# Reshaping a minibinder against D-3-phosphoglycerate dehydrogenase

We start with a three-helix minibinder of 74 residues lying against D-3-phosphoglycerate dehydrogenase, an enzyme of serine biosynthesis.

The target: MKVLVAAPLHEKAIEILKNAGLEVVYEEYPDQEKLKELVKDVSAIIVRSKPKVTKEIIDAAPSLKVIARAGVGLDNIDVEYAKSKGIEIVNAPAASSRSVAELAIALIFSVARKVAFADRKIREGVWAKKQCMGFELEGKTLGVVGFGRIGYNVAKIAKAIGMEVLLYDVMKNDERAKEVGGRFVELEELLRNSDVVTIHVPLLESTYHLINEEKLKLMKPTAILINTSRGPIVDTNALVKALQEGWIAGAGLDVFEEEPLPKDHPLTKLDNVVLTPHIGASTVEAQERAGIEVAEKVVKILKGE

The starting binder: MKLDIDVDKLTKEQVIKMAELILMFYGDAFYFDPETMSEEQMRKALRLMLKAIFGPGGDKENKTLRKLLEEVTQ

Predicted structure:
């Protein structure tokens, strides 16, 4: 049985496939025409966010038994059509959870200690010491909006730093909350009492612009907002107004309502904002875990368990 | 279409399968772990995930997930 690896995959994942007796064909990011040729005799395809596995690709793959994405999400796969053909679909839904949590912590520190601003000023030849007064996290309150795998990891790290933890989620996992010394409160209480607010909810109709103008006005003027989840959870125009008018002290953002962020976007003009280009899952370790997980799932399906 | 699933009528295997499908779309925004959760904890978690996704203010546009979950009950 032949497995097409159509994206970069960790060498340990390739070893898992080969040690199971599977033939591995490797072609990094083929275009759709090349992909149609490559899939004619494969039993499995492994992708990342690319390439797309469309209806046309599935039709070209008569031996295909499984489509695997080394990561979370399925937006590049025609899941309904694949299932209609009896094809299994797997991915690695938790592989990046630690990496996203660590980026959230990095953004918290970078905003609190003005690290990105200070680094930029030194490169411009400016010794901006007086403009870089920050605050310590010890004894401060972290408000975690969304207490899934990522929110739990952020809270666990924050507890180790010496922060107090408030939690908001519709799913109240009290055992996990106890582990981090946190307690569940309503969103408004969380916003009023937190020195740092970090966003880890999925994007739903109920979380679209969850952090709007009225919510931002509840926050402390010394507070910072961190978003590593989805851009539309925060009302961008309201956030820009809040930052310009001093309703909150700063923000750290890895995600945006429009990606890529436009060059002249108002957020790029603010010295109290740290911006990263949607890199929460961009670590070697997340890619290794995702690769290993999907390779194991592919072997299980193809070799029968 | 309304997603009307009685979690109490599902087998343990169906509960896990549904949660795994949900995690494929929403991953690490939820917390579900059959190795550390009791069956009752799993059912509670599934009810809450279904309410969050398909209840008022949920993700009505995720028709693919809705269809996959309906297939688990057949």
């Amino acid at each position: 049985m032949k497995v097409l690896v159509a994206a970069p995959l960790h060498e340990k994942a390739i070893e898992i496939l080969k040690n199971a007796g599977l033939e591995v064909v490797y072609e990094e990011y083929p275009d759709q025409e090349k992909l149609k040729e490559l899939v004619k005799d494969v039993s499995a395809i492994i992708v990342r966010s690319k390439p797309k596995v469309t209806k046309e690709i599935i039709d070209a793959a008569p031996s295909l038994k499984v489509i695997a994405r080394a990561g979370v999400g399925l937006d590049n796969i025609d899941v309904e059509y694949a299932k209609s053909k009896g094809i299994e679909i797997v991915n690695a839904p938790a592989a990046s959870s630690r990496s996203v949590a660590e980026l959230a912590i990095a953004l918290i520190f970078s905003v609190a200690r003005k690290v990105a601003f200070a680094d930029r000023k030194i490169r411009e030849g400016v010794w901006a010491k007086k403009q870089c007064m920050g605050f310590e996290l010890e004894g401060k309150t972290l408000g975690v909006v969304g207490f899934g795998r990522i929110g739990y990891n952020v809270a666990k790290i924050a507890k180790a730093i010496g922060m107090e933890v408030l939690l908001y989620d519709v799913m109240k996992n009290d055992e996990r909350a106890k582990e981090v010394g946190g307690r569940f409160v309503e969103l408004e209480e969380l916003l009023r009492n937190s020195d740092v607010v970090t966003i880890h909810v999925p994007l739903l109709e109920s979380t679209y612009h969850l952090i709007n103008e009225e919510k931002l006005k509840l926050m402390k003027p010394t507070a910072i907002l961190i978003n590593t989840s989805r851009g539309p959870i925060v009302d961008t125009n309201a956030l820009v107004k809040a930052l310009q008018e001093g309703w909150i002290a700063g923000a750290g953002l890895d995600v945006f309502e429009e990606e890529p962020l436009p060059k002249d976007h108002p957020l790029t003009k603010l010295d109290n904002v740290v911006l990263t280009p949607h890199i929460g899952a961009s670590t070697v370790e997340a890619q290794e875990r995702a690769g290993i997980e999907v390779a194991e799932k592919v072997v299980k399906i193809l070799k029968g368990e | 279409m309304k997603l009307d699933i009685d979690v109490d009528k599902l087998t343990k295997e169906q509960v896990i399968k549904m949660a795994e499908l949900i995690l494929m779309f929403y991953g690490d925004a939820f917390y579900f772990d059959p190795e550390t959760m009791s069956e009752e904890q799993m059912r509670k978690a599934l009810r809450l995930m279904l309410k969050a996704i398909f209840g008022p203010g949920g993700d009505k546009e995720n028709k693919t997930l809705r269809k996959l979950l309906e297939e688990v009950t057949q």

The binder's first helix makes much of the contact, with M24 against target L74, I89, V90 and N91, and D28 against target R149 and I150. Its second helix meets target M171, and its third reaches target V79, E80 and K83.

Every structure and outcome here is a computer prediction, with nothing measured. Each design makes two replacements in the parent, the best binder so far, and is compared with it.

## F to P at position 30, A to S at position 52

The calculation strongly disfavors this design. Binder F30 lies against target M171 and P202, whereas proline reaches only M171. Position 52 hardly meets the target either way. The lost ring may matter, though proline also constrains the loop.

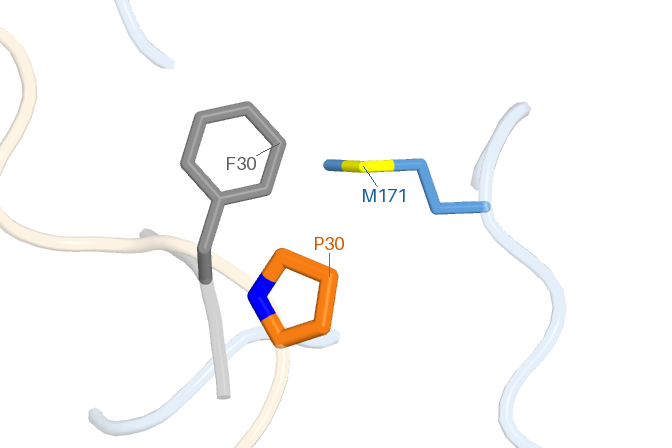
F to P at position 30 beside target M171, with the old binder overlaid on the new pose, the old side chain gray, the new orange and the target blue. Throughout, dashed lines are the polar contacts of just the one model drawn; the text follows the consensus of the predictions, so the two can differ.

## A to I at position 29, F to N at position 32

This pair is disfavored. Isoleucine adds bulk but no partner beyond target P202. With asparagine at 32, the backbone hydrogen bond from that position to target R149 disappears, which may loosen the loop.

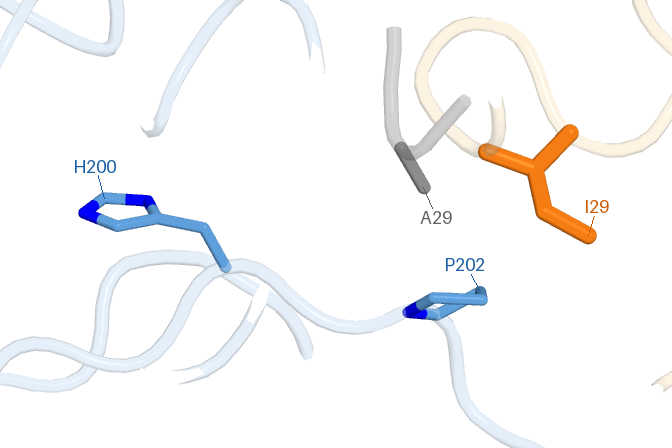
A to I at position 29, with target H200 and P202.

## L to K at position 23, A to P at position 45

Here the design is heavily disfavored, and no reliable placement emerges. Binder L23 rests on target P93, while A45 only grazes target M171. A charge near that nonpolar contact or a proline within the second helix could be responsible.

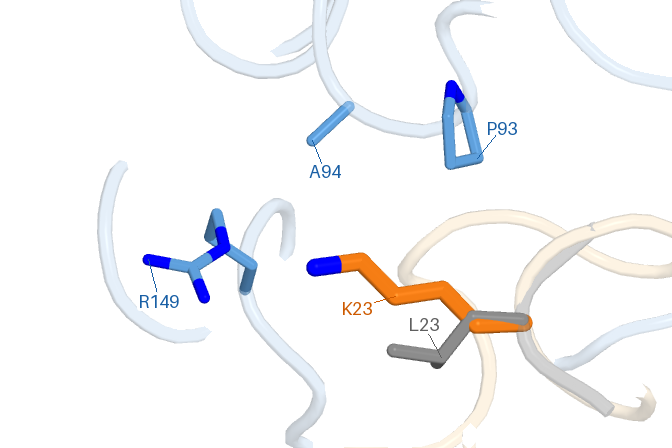
L to K at position 23, with target P93, A94 and R149.

## D to I at position 28, G to R at position 57

The calculation comes down firmly against this pair and cannot position the binder with confidence. In the parent, D28 hydrogen-bonds to target S97, and the backbone of G57 to target E205 and S206. Larger side chains may not fit, but we have no dependable contacts to tell us.

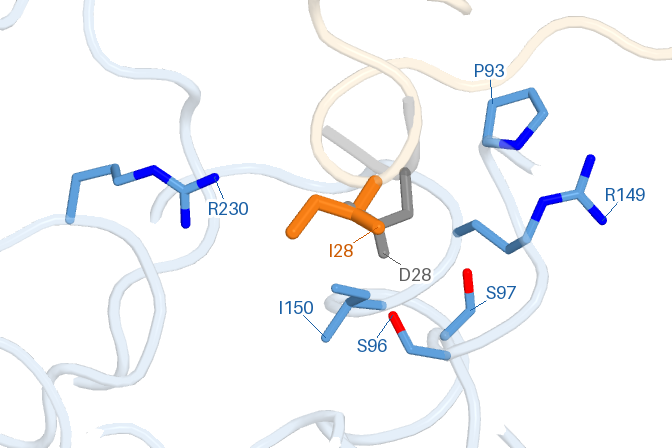
D to I at position 28, with target P93, S96, S97, R149, I150 and R230.

## A to Y at position 29, L to V at position 48

This design is favored and becomes the parent. Where alanine meets only target P202, tyrosine extends along H200, V201 and P202 and hydrogen-bonds to S229. Valine keeps target M171 and adds V170. The ring plausibly fills unused space, although the two replacements are not tested apart.

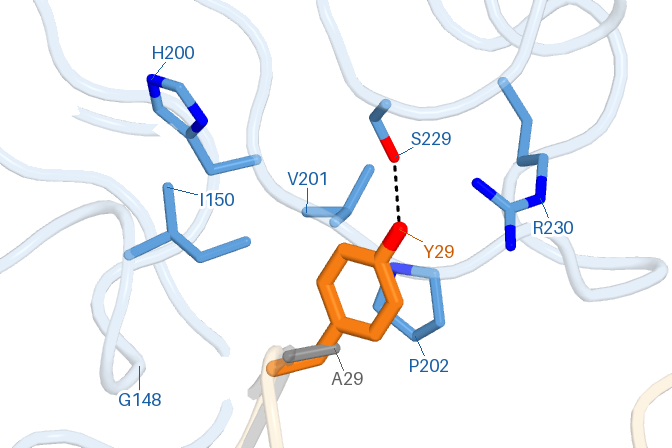
A to Y at position 29, with target G148, I150, H200, V201, P202, S229 and R230.

## L to I at position 23, Y to L at position 26

The calculation disfavors these replacements. Isoleucine settles against target P93, which L23 only brushes in this parent, and L26 keeps target P202 and L204. The cost may lie next door, where binder M24 loses target I89, V90 and its backbone bond to G73.

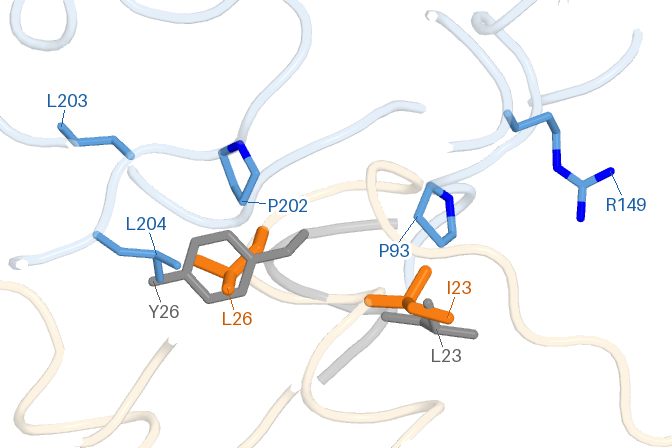
Y to L at position 26 and L to I at position 23, with target P93, R149, P202, L203 and L204.

## V to I at position 48, K to G at position 60

The calculation is indifferent, so the parent stays. Isoleucine covers target V170 and M171 as valine does. Glycine gives up most of the contact with target E205, suggesting that the lysine contributes little.

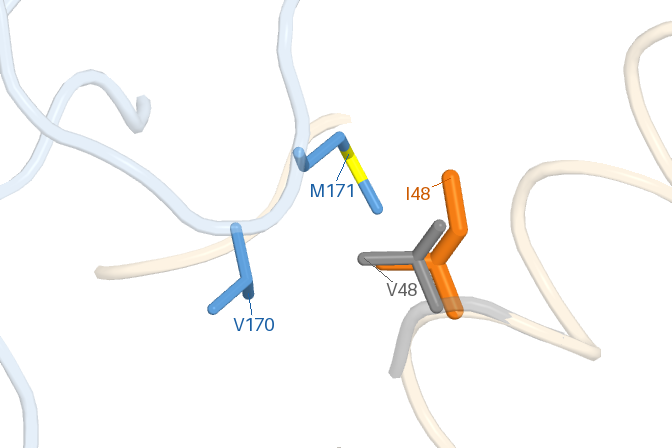
V to I at position 48, with target V170 and M171.

## L to W at position 23, M to N at position 24

This combination is strongly disfavored. Tryptophan lies against target P93 and R149. Asparagine preserves the backbone bonds to target G73 and N91 but loses I89 and V90. A short polar group seems a poor substitute for methionine on that nonpolar surface.

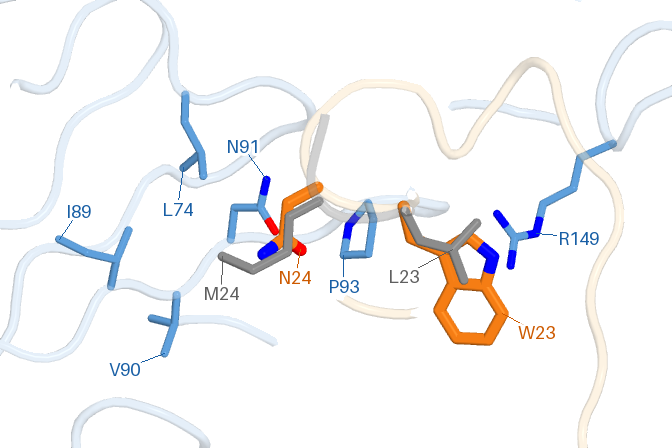
M to N at position 24 and L to W at position 23, with target L74, I89, V90, N91, P93 and R149.

## M to L at position 24, K to Y at position 60

The design is disfavored by the calculation. Leucine retains target L74, I89 and V90 but loses the backbone bond to G73, and Y60 trades target E205 for L203 and L204. Binder D28 also loses its bonds to target S97, R149 and I150, so the first helix may sit less well.

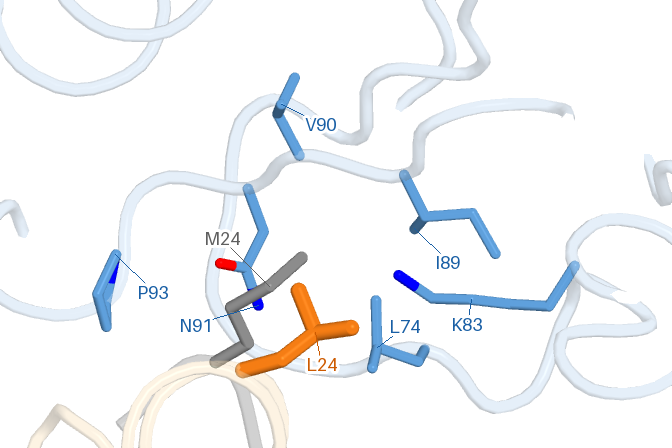
M to L at position 24, with target L74, K83, I89, V90, N91 and P93.

## L to A at position 23, P to G at position 56

The calculation favors this design, and we carry both replacements forward. Alanine rests against target P93 where leucine only skims it, perhaps letting the helix approach more closely. Position 56 stays marginal, brushing target E205 instead of S206, though glycine's flexibility could help the loop.

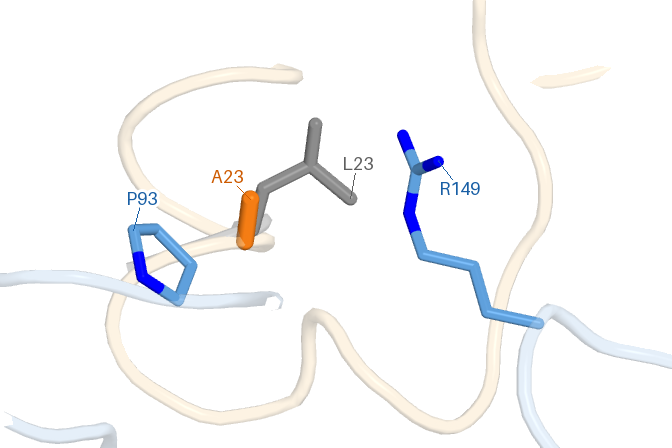
L to A at position 23, with target P93 and R149.

## M to Y at position 24, F to W at position 32

These replacements are sharply disfavored. Tryptophan keeps the backbone bond to target R149. Tyrosine, like asparagine earlier, loses target I89 and V90, suggesting that a rigid ring cannot follow methionine's path.

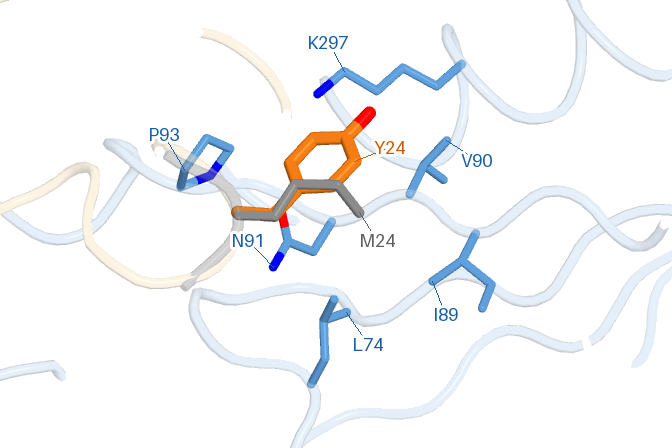
M to Y at position 24, with target L74, I89, V90, N91, P93 and K297.

## D to Q at position 28, V to L at position 48

Neither favored nor disfavored, this design leaves the parent in place. Glutamine hydrogen-bonds to target S96 instead of S97 and keeps the backbone bonds to R149 and I150. Leucine loses target V170 at no evident cost, hinting that Y29 supplies the earlier gain.

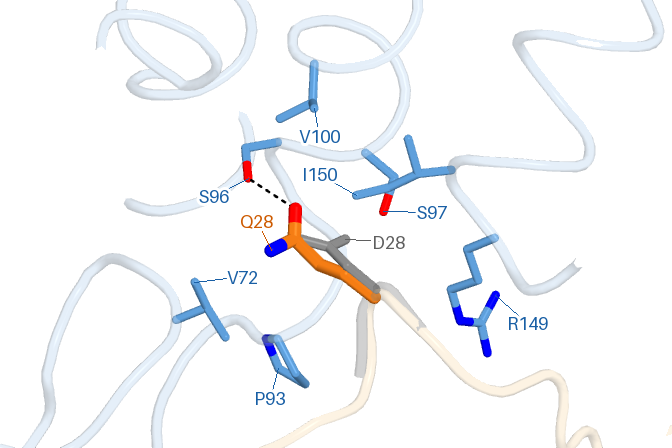
D to Q at position 28, with target V72, P93, S96, S97, V100, R149 and I150.

## F to W at position 25, K to P at position 67

The calculation shows no real preference, and neither replacement is kept. Both rings lie against target L74. Proline removes the salt bridge to target E80, so that charge pair appears dispensable.

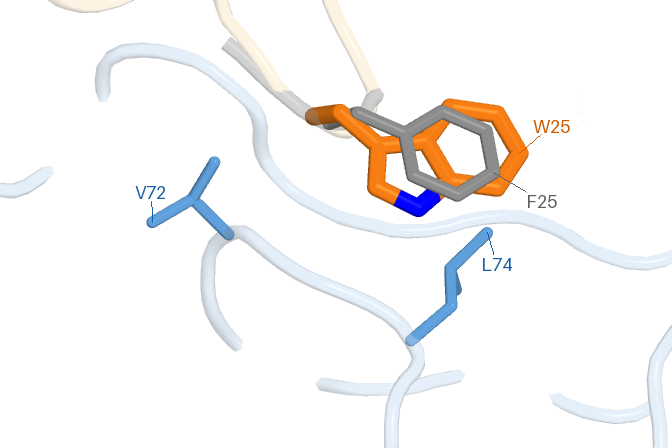
F to W at position 25, with target V72 and L74.

## G to V at position 27, F to Q at position 32

This design is strongly disfavored. Both positions lose their backbone bonds to target R149. Valine presses against target P93 and A94, while binder A23 and M24 lose contacts, as though the added bulk displaces the helix.

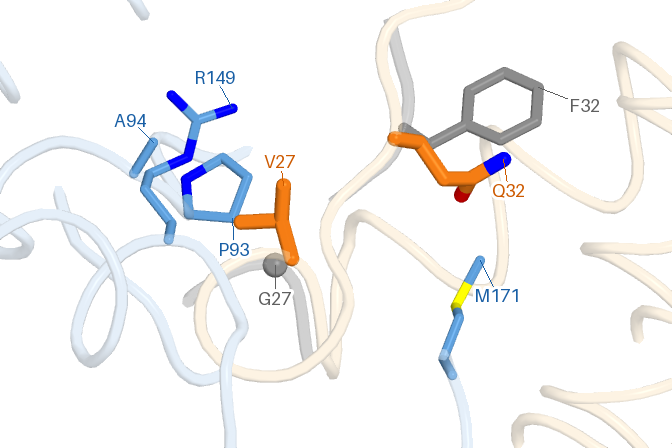
G to V at position 27 and F to Q at position 32, with target P93, A94, R149 and M171.

## Y to V at position 26, G to L at position 56

The calculation rates this level with the parent, which stays. Valine largely withdraws from target P202 and L204, while leucine gains target E205 and S206. Binder D28 swaps some hydrogen bonds for a salt bridge to target R149. Gains and losses may cancel.

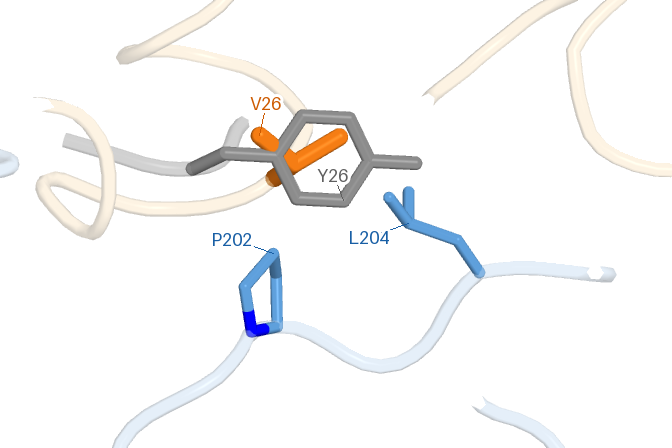
Y to V at position 26, with target P202 and L204.

## Y to F at position 29, E to D at position 71

No clear preference emerges, so we keep the parent. Phenylalanine covers target H200, V201 and P202 without the bond to S229, suggesting that the ring matters more than the hydroxyl. Aspartate loses an already faint contact with target K83.

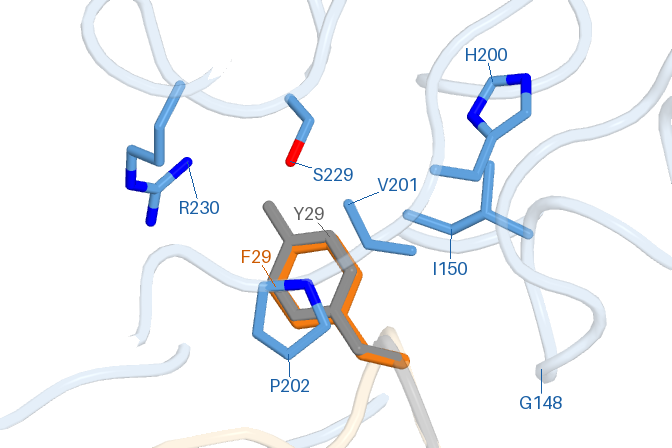
Y to F at position 29, with target G148, I150, H200, V201, P202, S229 and R230.

## D to P at position 28, M to Y at position 49

This pair is favored by the calculation and is kept. Proline gives up target S97 but nestles against V72, P93 and I150, preserving the backbone bonds to R149 and I150. Its compact ring may suit this nonpolar spot and steady the backbone. Tyrosine meets target M171 as methionine does. Nearby, binder F30 gains a backbone bond to target R149, and Y29 switches its hydrogen bond from target S229 to R230.

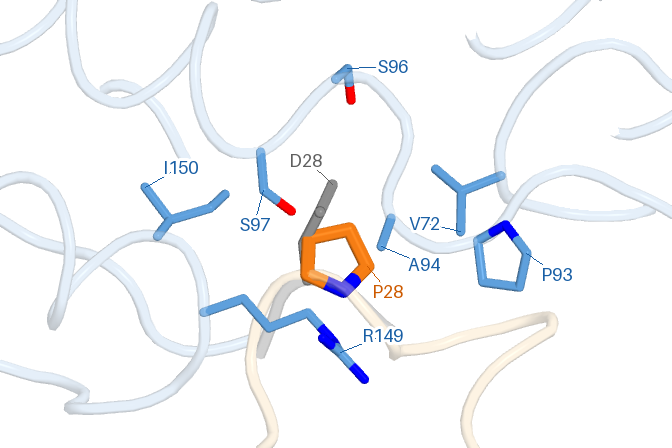
D to P at position 28, with target V72, P93, A94, S96, S97, R149 and I150.

## What this target wants

That last design is the best overall, strongly favored over the start and with a confidently predicted interface. It carries A23, P28, Y29, V48, Y49 and G56.

Its sequence: MKLDIDVDKLTKEQVIKMAELIAMFYGPYFYFDPETMSEEQMRKALRVYLKAIFGGGGDKENKTLRKLLEEVTQ

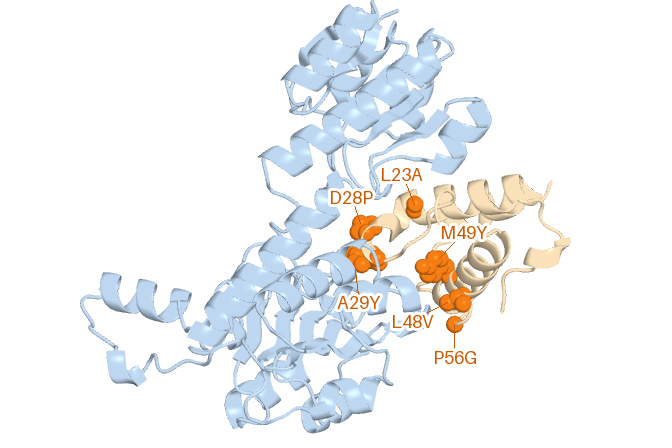
The final complex, with the target pale blue, the binder pale orange and side chains that differ from the start as orange spheres.

Because the replacements come in pairs, individual preferences remain inferences. The predictions favor an interface carried by the binder's first helix and the following loop. That means a small alanine at 23 against target P93, flexible methionine at 24 reaching target I89 and V90, and glycine at 27. Proline at 28 fits while keeping backbone bonds to target R149 and I150. Aromatic rings suit 29 and 30 near target P202, and probably 32.

On the second helix, valine, leucine or isoleucine at 48 can each cover target M171. The binder's charged contacts at 60 and 67 seem optional. The predictions argue against other side chains tried at 24, bulk at 27, polar side chains at 32, and proline at 30 or possibly 45.